# Side-chain changes in a minibinder against a Chthonomonas DinB protein

The starting design was a 91-residue minibinder that laid its β-sheet against a helix of the target, a DinB superfamily protein from Chthonomonas. All structures and outcomes here are model predictions, so experiments might tell a different story.

Target sequence: MPTIQELFAQLVRQEADHLIRHAEATPPDKQIWSPLDKGRTVLDLVQECAYMNGFAAKTLVDRRQPEWSQVEFDRFRAEFNTMEKALARLRTETESLAQAILAFPTEHLNDPVQLPWGVNGTLTVWITIPYWNMCYHLGQVCYVQTLYGDQGYYYGF

Starting design: SIEAVFDRLSEKLKEGFKKVLEKIKEMKKEAEKKGEKLVIEDIIAAPDSRGRLHVSVIFTLIDKDGKEYLANFNIWEEDGKLKIKANRYKR

Predicted complex (target, then binder):
Amino acid sequence: MPTIQELFAQLVRQEADHLIRHAEATPPDKQIWSPLDKGRTVLDLVQECAYMNGFAAKTLVDRRQPEWSQVEFDRFRAEFNTMEKALARLRTETESLAQAILAFPTEHLNDPVQLPWGVNGTLTVWITIPYWNMCYHLGQVCYVQTLYGDQGYYYGF
Amino acid sequence: SIEAVFDRLSEKLKEGFKKVLEKIKEMKKEAEKKGEKLVIEDIIAAPDSRGRLHVSVIFTLIDKDGKEYLANFNIWEEDGKLKIKANRYKR
């Protein structure tokens, strides 16, 4: 039986790979396309996942959620402002996250922590958040792809 | 650089950027009168979640007790109109 740490380190790496493959399949003009001028762009979804994975890594290392800063997220977007840069950063932030999960001490899994939406939870719950966040945003990427006619399946097999 | 950001802006965004810099100069003067400080940290341009270009002038406010707040003016164009929003965050 894998530990929670072993399972979720594997899952974040796998889901980042799925997200990267789908983002790479998105044509350049669709990467910055806002459906109906209101939808989120594929680039934004990748940037957010990259940022969240690093934010999660820091939360797990410190065992305390940092203060959210829209200014720091805006700086991140400005620095990683192409798909190539955003994907490269997603890779490095995902690996930092996976290492933080693998190194997480089992005796602290049930320690209380604030979750990103302001409710109290545990560090176990915090460990799961980057995985389902990437699953959620992959679904959005796939849906954007169907809106411009791509029904492709980019899971690497 | 300020010059690189400025050269890439639409005319509406240039107008907004100039207005914000003028406002920051006024705020700097008012802060000094109160024993406070305003320091410009960065000027960035990046698309938002919907691909619209935003210019952000990022600065730190330091009160008379030395407590710091991160703040910005966010500038963008929407439906042909200039938009400017101020935000302030705890450090």
């Amino acid at each position: 039986m894998p530990t929670i740490q072993e399972l979720f380190a594997q899952l974040v790496r796998q889901e980042a790979d799925h997200l990267i493959r789908h983002a790479e399949a998105t044509p350049p003009d669709k990467q910055i396309w806002s459906p109906l001028d209101k939808g989120r762009t594929v680039l934004d979804l990748v940037q957010e996942c990259a940022y969240m994975n690093g934010f999660a890594a820091k939360t797990l290392v410190d065992r305390r959620q940092p203060e959210w800063s829209q200014v720091e997220f805006d700086r991140f977007r400005a620095e990683f402002n192409t798909m190539e840069k955003a994907l490269a950063r997603l890779r490095t932030e995902t690996e930092s996250l996976a290492q933080a999960i693998l190194a997480f001490p089992t005796e602290h899994l049930n320690d209380p922590v604030q979750l990103p939406w302001g409710v109290n939870g545990t560090l176990t719950v915090w460990i799961t958040i980057p995985y389902w966040n990437m699953c959620y945003h992959l679904g959005q990427v796939c849906y954007v792809q169907t809106l411009y006619g791509d029904q492709g399946y980019y899971y690497g097999f | 650089s300020i010059e690189a950001v400025f050269d890439r802006l639409s005319e509406k965004l240039k107008e907004g950027f100039k207005k914000v810099l003028e406002k920051i100069k006024e705020m700097k003067k008012e802060a000094e009168k109160k024993g406070e400080k305003l320091v410009i940290e960065d000027i960035i341009a990046a698309p938002d979640s919907r691909g619209r270009l935003h210019v952000s002038v990022i600065f730190t406010l330091i009160d008379k007790d030395g407590k710091e707040y991160l703040a910005n003016f966010n500038i963008w164009e929407e439906d042909g109109k200039l938009k400017i929003k101020a935000n302030r965050y705890k450090r």

The binder's Ile44 and Ala46 rested near target Ala78, while its Ile58, Leu70, Asn72 and Tyr89 gathered around target Val71. Binder Asp42 formed a salt bridge with target Arg75. Further along, the binder's Ser49, Arg50 and Arg52 hydrogen-bonded to the backbone of a target loop, at Thr41, Lys38 and Asp37 respectively.

## S49R+L70K

S49R+L70K ranked far lower than the starting design, with no reliable placement on the target. Binder Ser49 had fitted against target Asp44, and binder Leu70 against target Val71. Arginine may have crowded the loop, or lysine may have put charge on a nonpolar patch.

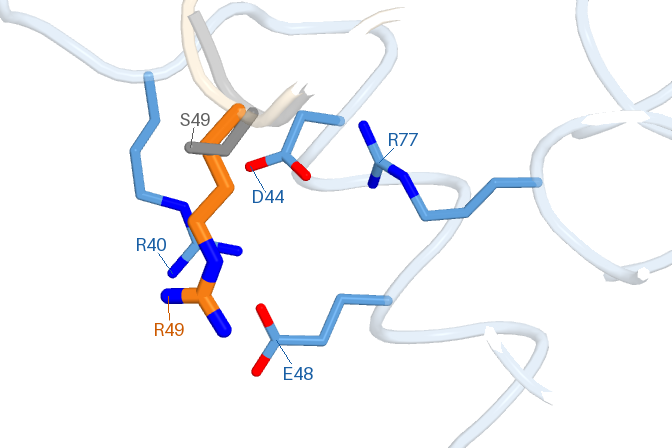
Binder change S49R, with the old side chain in gray, the new one in orange, and target Arg40, Asp44, Glu48 and Arg77 in blue. Dashes in these pictures mark polar contacts in a single prediction; the text counts only contacts that most of the models share.

## A46L+Y89L

With A46L+Y89L, the modelled interface deteriorated sharply and its geometry became uncertain. Binder Ala46 had touched target Arg77 and Ala78, while binder Tyr89 had covered target Gln70 and Val71. Losing the ring or adding a branched side chain at 46 could have spoiled the fit.

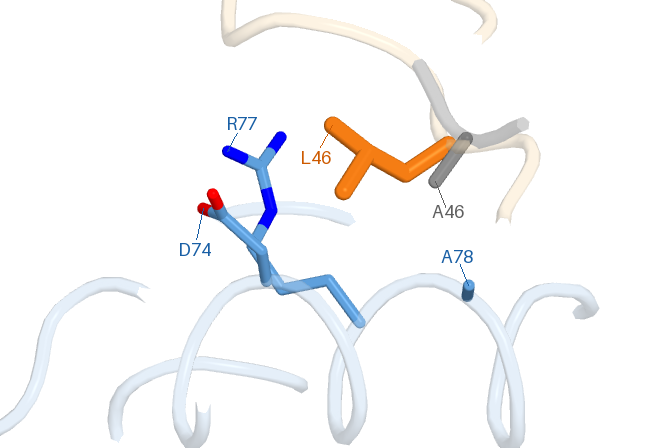
Binder change A46L beside target Asp74, Arg77 and Ala78.

## R50E+Y89H

R50E+Y89H was expected to be a much weaker binder and could not be placed dependably. Glutamate cannot donate the hydrogen bond that binder Arg50 gave to the backbone of target Lys38, and histidine offers target Val71 less nonpolar surface. Either could have mattered.

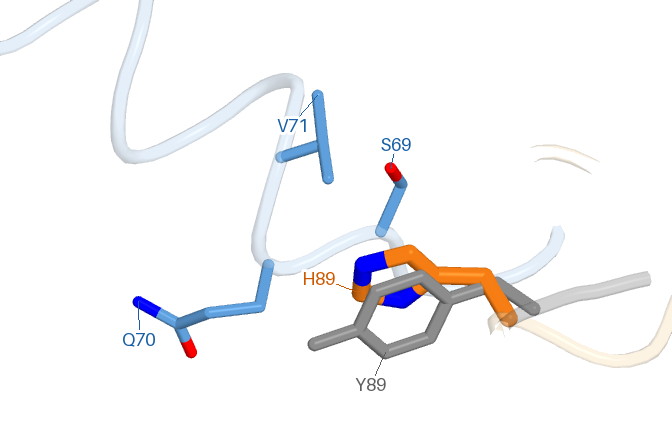
Binder change Y89H, laid onto the earlier design's pose, with target Ser69, Gln70 and Val71.

## D42A+R52L

D42A+R52L ranked far lower, without a convincing bound arrangement. It removed the binder's acidic partner for target Arg75 and its hydrogen-bond donor to target Asp37, two losses that this variant could not separate.

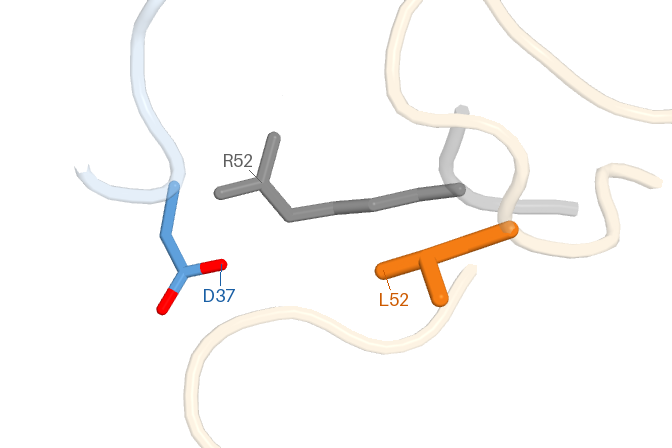
Binder change R52L, overlaid on the earlier design's pose, near target Asp37.

## A45E+L70I

A45E+L70I improved the modelled interface and became the current lead. Binder Glu45 only grazed target Ala78, as alanine had, and Ile70 kept leucine's contact with target Val71.

Elsewhere, binder Glu41 gained a salt bridge to target Arg75 and binder Tyr89 reached target Ser69, although binder Arg91 brought a like charge near that same arginine. A small resettling of the sheet may explain the gain, which belongs to the two changes jointly.

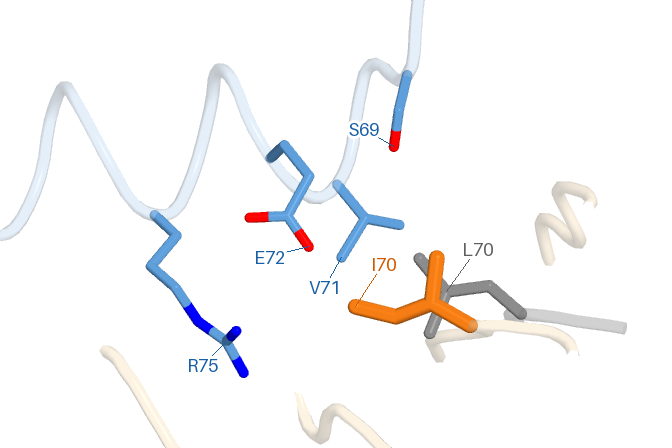
Binder change L70I among target Ser69, Val71, Glu72 and Arg75.

## E41V+R52N

E41V+R52N ranked far below the current lead, and its placement was unresolved. Binder Arg52 had by now only brushed target Asp37, so the loss of Glu41's salt bridge to target Arg75 seemed the likelier cause.

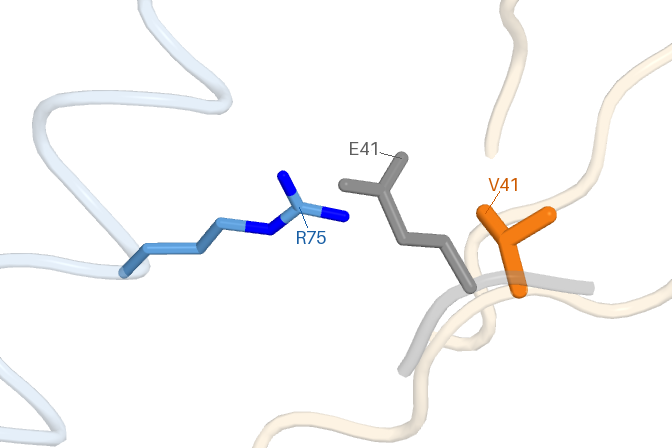
Binder change E41V next to target Arg75.

## I44V+A71I

The modelled interface deteriorated badly with I44V+A71I, leaving no trustworthy structure. Binder Ile44 had nestled among target Asp74, Arg75 and Ala78, a space valine may underfill. Binder Ala71 had hardly met target Val71, but extra bulk there might have disturbed the binder's own fold.

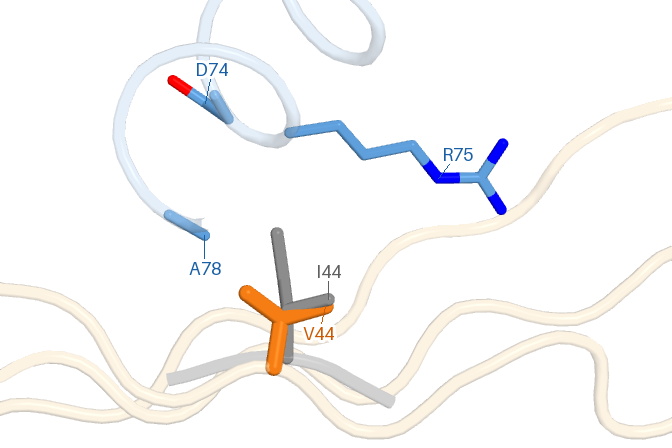
Binder change I44V against target Asp74, Arg75 and Ala78.

## I44R+S49N

I44R+S49N was predicted to bind far more weakly, with no settled position. Arginine at 44 would replace nonpolar packing with positive charge beside target Arg75. Asparagine at 49 might strain the close backbone pairing with target Thr41.

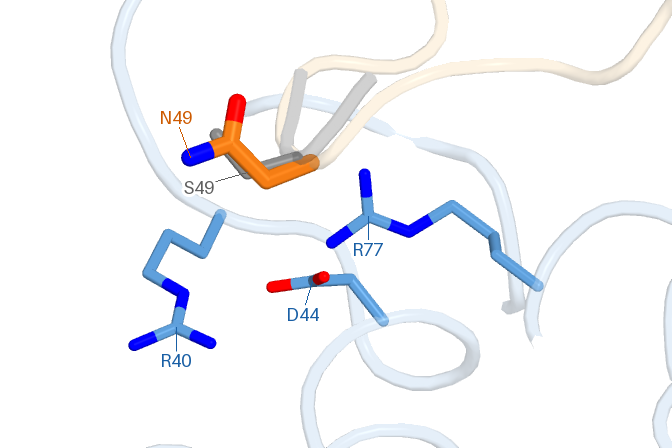
Binder change S49N with target Arg40, Asp44 and Arg77.

## R50Q+I70V

R50Q+I70V ranked lower than the current lead. Binder Gln50 kept arginine's contact with target Lys38 and added a hydrogen bond to its backbone, but the shorter Val70 scarcely reached target Val71. Binder Glu41 also lost its bridge to target Arg75, and binder Arg52 approached the like-charged target Lys38. These costs probably outweighed the new bond.

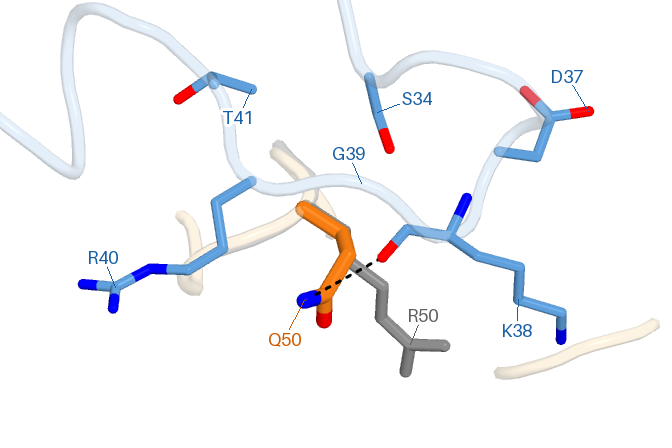
Binder change R50Q beside target Ser34, Asp37, Lys38, Gly39, Arg40 and Thr41.

## R50E+R52L

For R50E+R52L, the prediction was a much weaker binder with no well-defined complex. Binder Arg50 had leaned on target Lys38, and Arg52 had lightly touched target Asp37. Removing both positive charges and adding an acid may have suited this aspartate-bearing loop poorly.

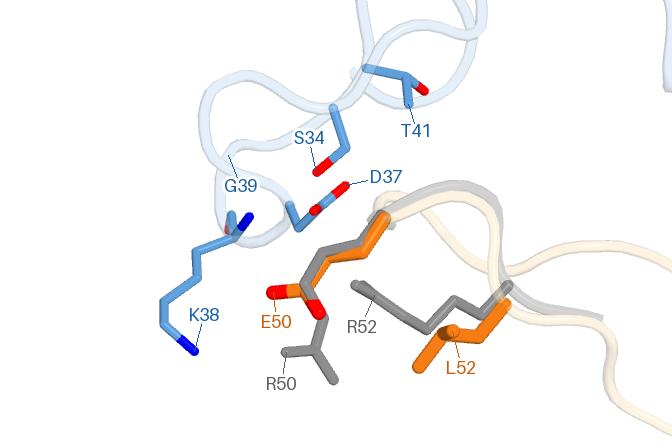
Binder changes R50E+R52L, laid onto the earlier design's pose, with target Ser34, Asp37, Lys38, Gly39 and Thr41.

## D42E+R52L

D42E+R52L ranked higher, and both changes joined the current lead. Binder Asp42 had retained only a marginal contact with target Arg75, whereas the longer Glu42 formed a salt bridge. Leu52 gave up arginine's faint contact with target Asp37 and found no lasting partner.

Glutamate's reach was the plausible benefit. Since Leu52 was tolerated here, D42A and R50E became the stronger suspects in its earlier pairings.

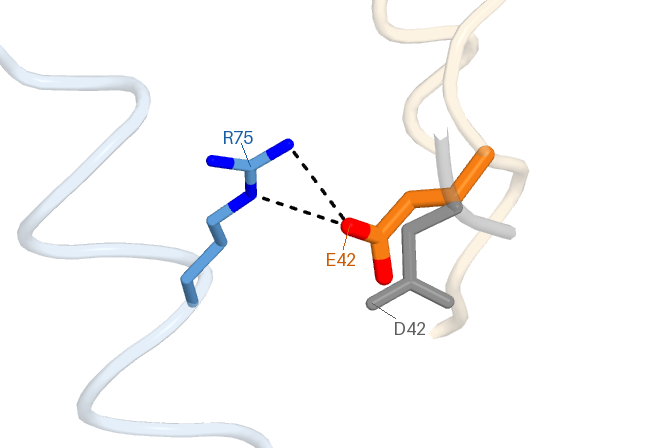
Binder change D42E facing target Arg75.

## A46R+R50T

A46R+R50T made the modelled interface deteriorate. Binder Arg46 kept alanine's contact with target Ala78 and formed a salt bridge with target Asp74, but sat near the positive target Arg77. Binder Thr50 still touched target Lys38, without arginine's like charge. These mixed contacts did not clearly explain the result.

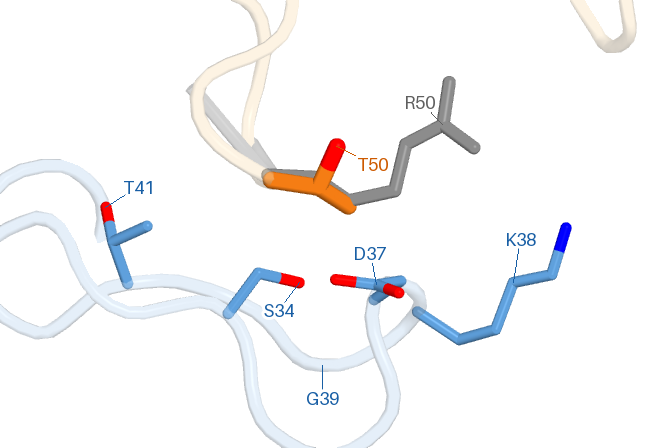
Binder change R50T near target Ser34, Asp37, Lys38, Gly39 and Thr41.

## S49G+R50Q

S49G+R50Q ranked far lower and yielded no credible docked structure. Glycine would remove binder Ser49's side chain from beside target Asp44 and might loosen the backbone pairing with target Thr41. Gln50 had earlier maintained contact with target Lys38, which tentatively pointed to glycine as the larger problem.

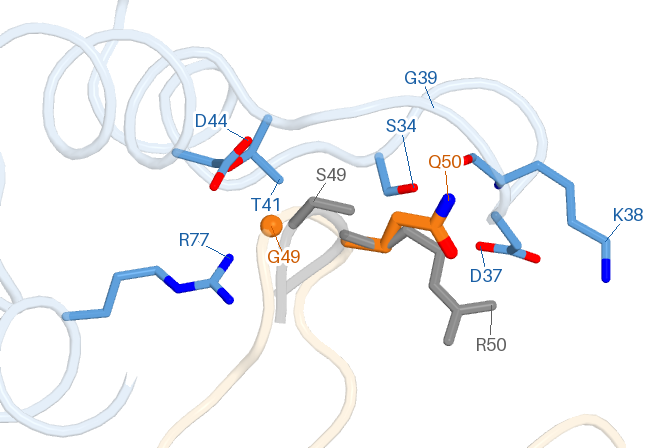
Binder changes S49G+R50Q, overlaid on the earlier design's pose, with target Ser34, Asp37, Lys38, Gly39, Thr41, Asp44 and Arg77.

## A46F+P47A

A46F+P47A was expected to be a stronger binder and became the current lead. Where binder Ala46 had rested on target Ala78, Phe46 spread across target Asp74, Arg77 and Ala78. Binder Pro47's backbone hydrogen bond to target Arg77 gave way to a glancing contact from Ala47. The ring's broader coverage probably helped, although neither change was tested alone.

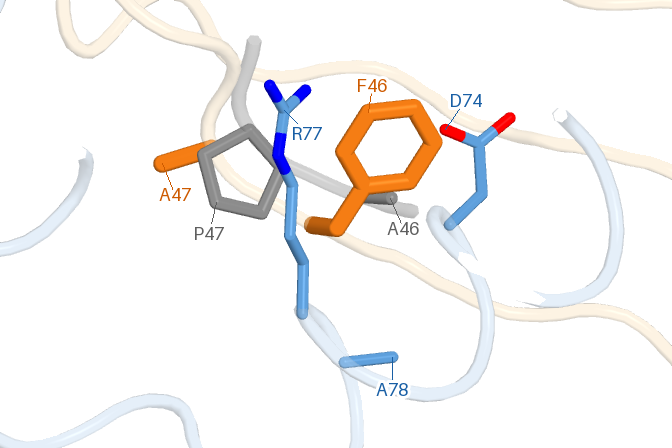
Binder changes A46F+P47A against target Asp74, Arg77 and Ala78.

## F46Y+I58Q

F46Y+I58Q ranked lower. Binder Tyr46 preserved the ring's contacts and hydrogen-bonded to target Asp74, as did binder Asn72 and Asn74. Binder Ile70 also reached target Glu72. However, binder Gln58 touched only target Arg75, losing isoleucine's contact with target Val71. The added polar bonds apparently did not compensate.

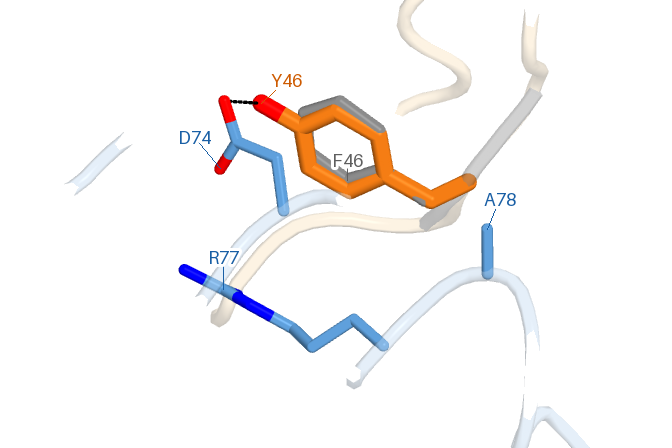
Binder change F46Y with target Asp74, Arg77 and Ala78.

## K14P+F46Y

With K14P+F46Y, the modelled interface deteriorated. Binder Tyr46 again added a hydrogen bond to target Asp74, while binder Tyr89 lost contact with target Ser69. Binder position 14 had no consistent target partner before or after, but proline could have disrupted its helix. Both Tyr46 variants ranked lower, so burying the hydroxyl may also have carried a cost.

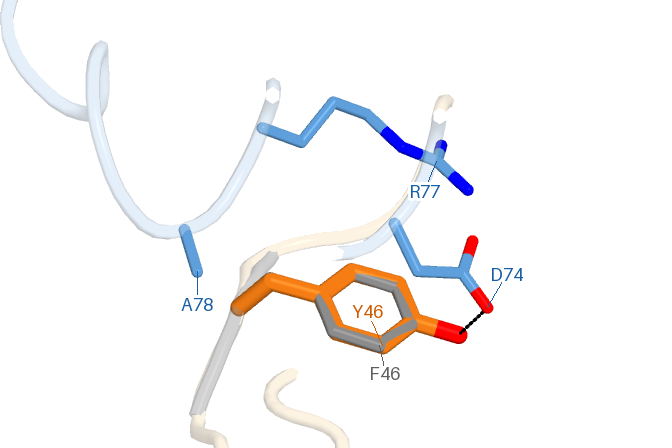
Binder change F46Y alongside target Asp74, Arg77 and Ala78.

## The design with D42E+A45E+A46F+P47A+R52L+L70I

The best design carried D42E+A45E+A46F+P47A+R52L+L70I. It ranked far higher than the start, and its interface was predicted with confidence.

Final sequence: SIEAVFDRLSEKLKEGFKKVLEKIKEMKKEAEKKGEKLVIEEIIEFADSRGLLHVSVIFTLIDKDGKEYIANFNIWEEDGKLKIKANRYKR

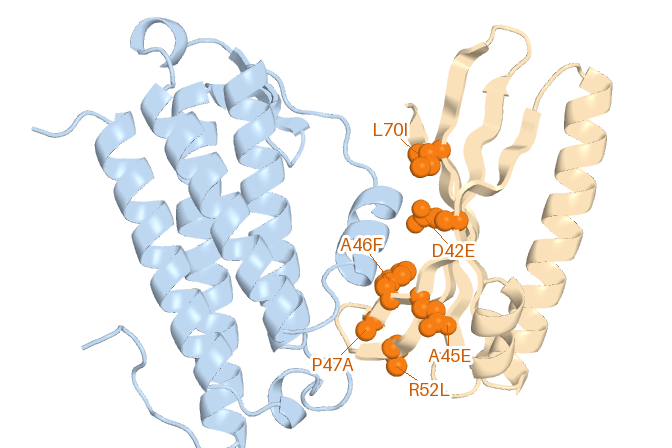
The whole final complex, with the target in pale blue, the binder in pale orange and side chains that differ from the start as orange spheres.

## What the predictions favored

Along the target helix, the predictions favored broad nonpolar coverage: binder Ile44 and Phe46 around target Asp74 and Ala78, and binder Ile58, Ile70 and Tyr89, joined by Asn72, around target Val71. They also favored acidic side chains at binder positions 41 and 42, long enough to reach target Arg75. At the target loop, the preferred design kept a small Ser49 paired with the backbone of target Thr41, and a long, basic Arg50 that lay against target Lys38 and bonded to the backbone of target Asp37.

Lower-ranked variants suggested avoiding shorter or more polar residues at the nonpolar positions, loss of the acids, glycine or bulk at binder position 49, an acid at 50, and proline within a binder helix. Because every variant carried two changes, these single-position preferences remain inferences.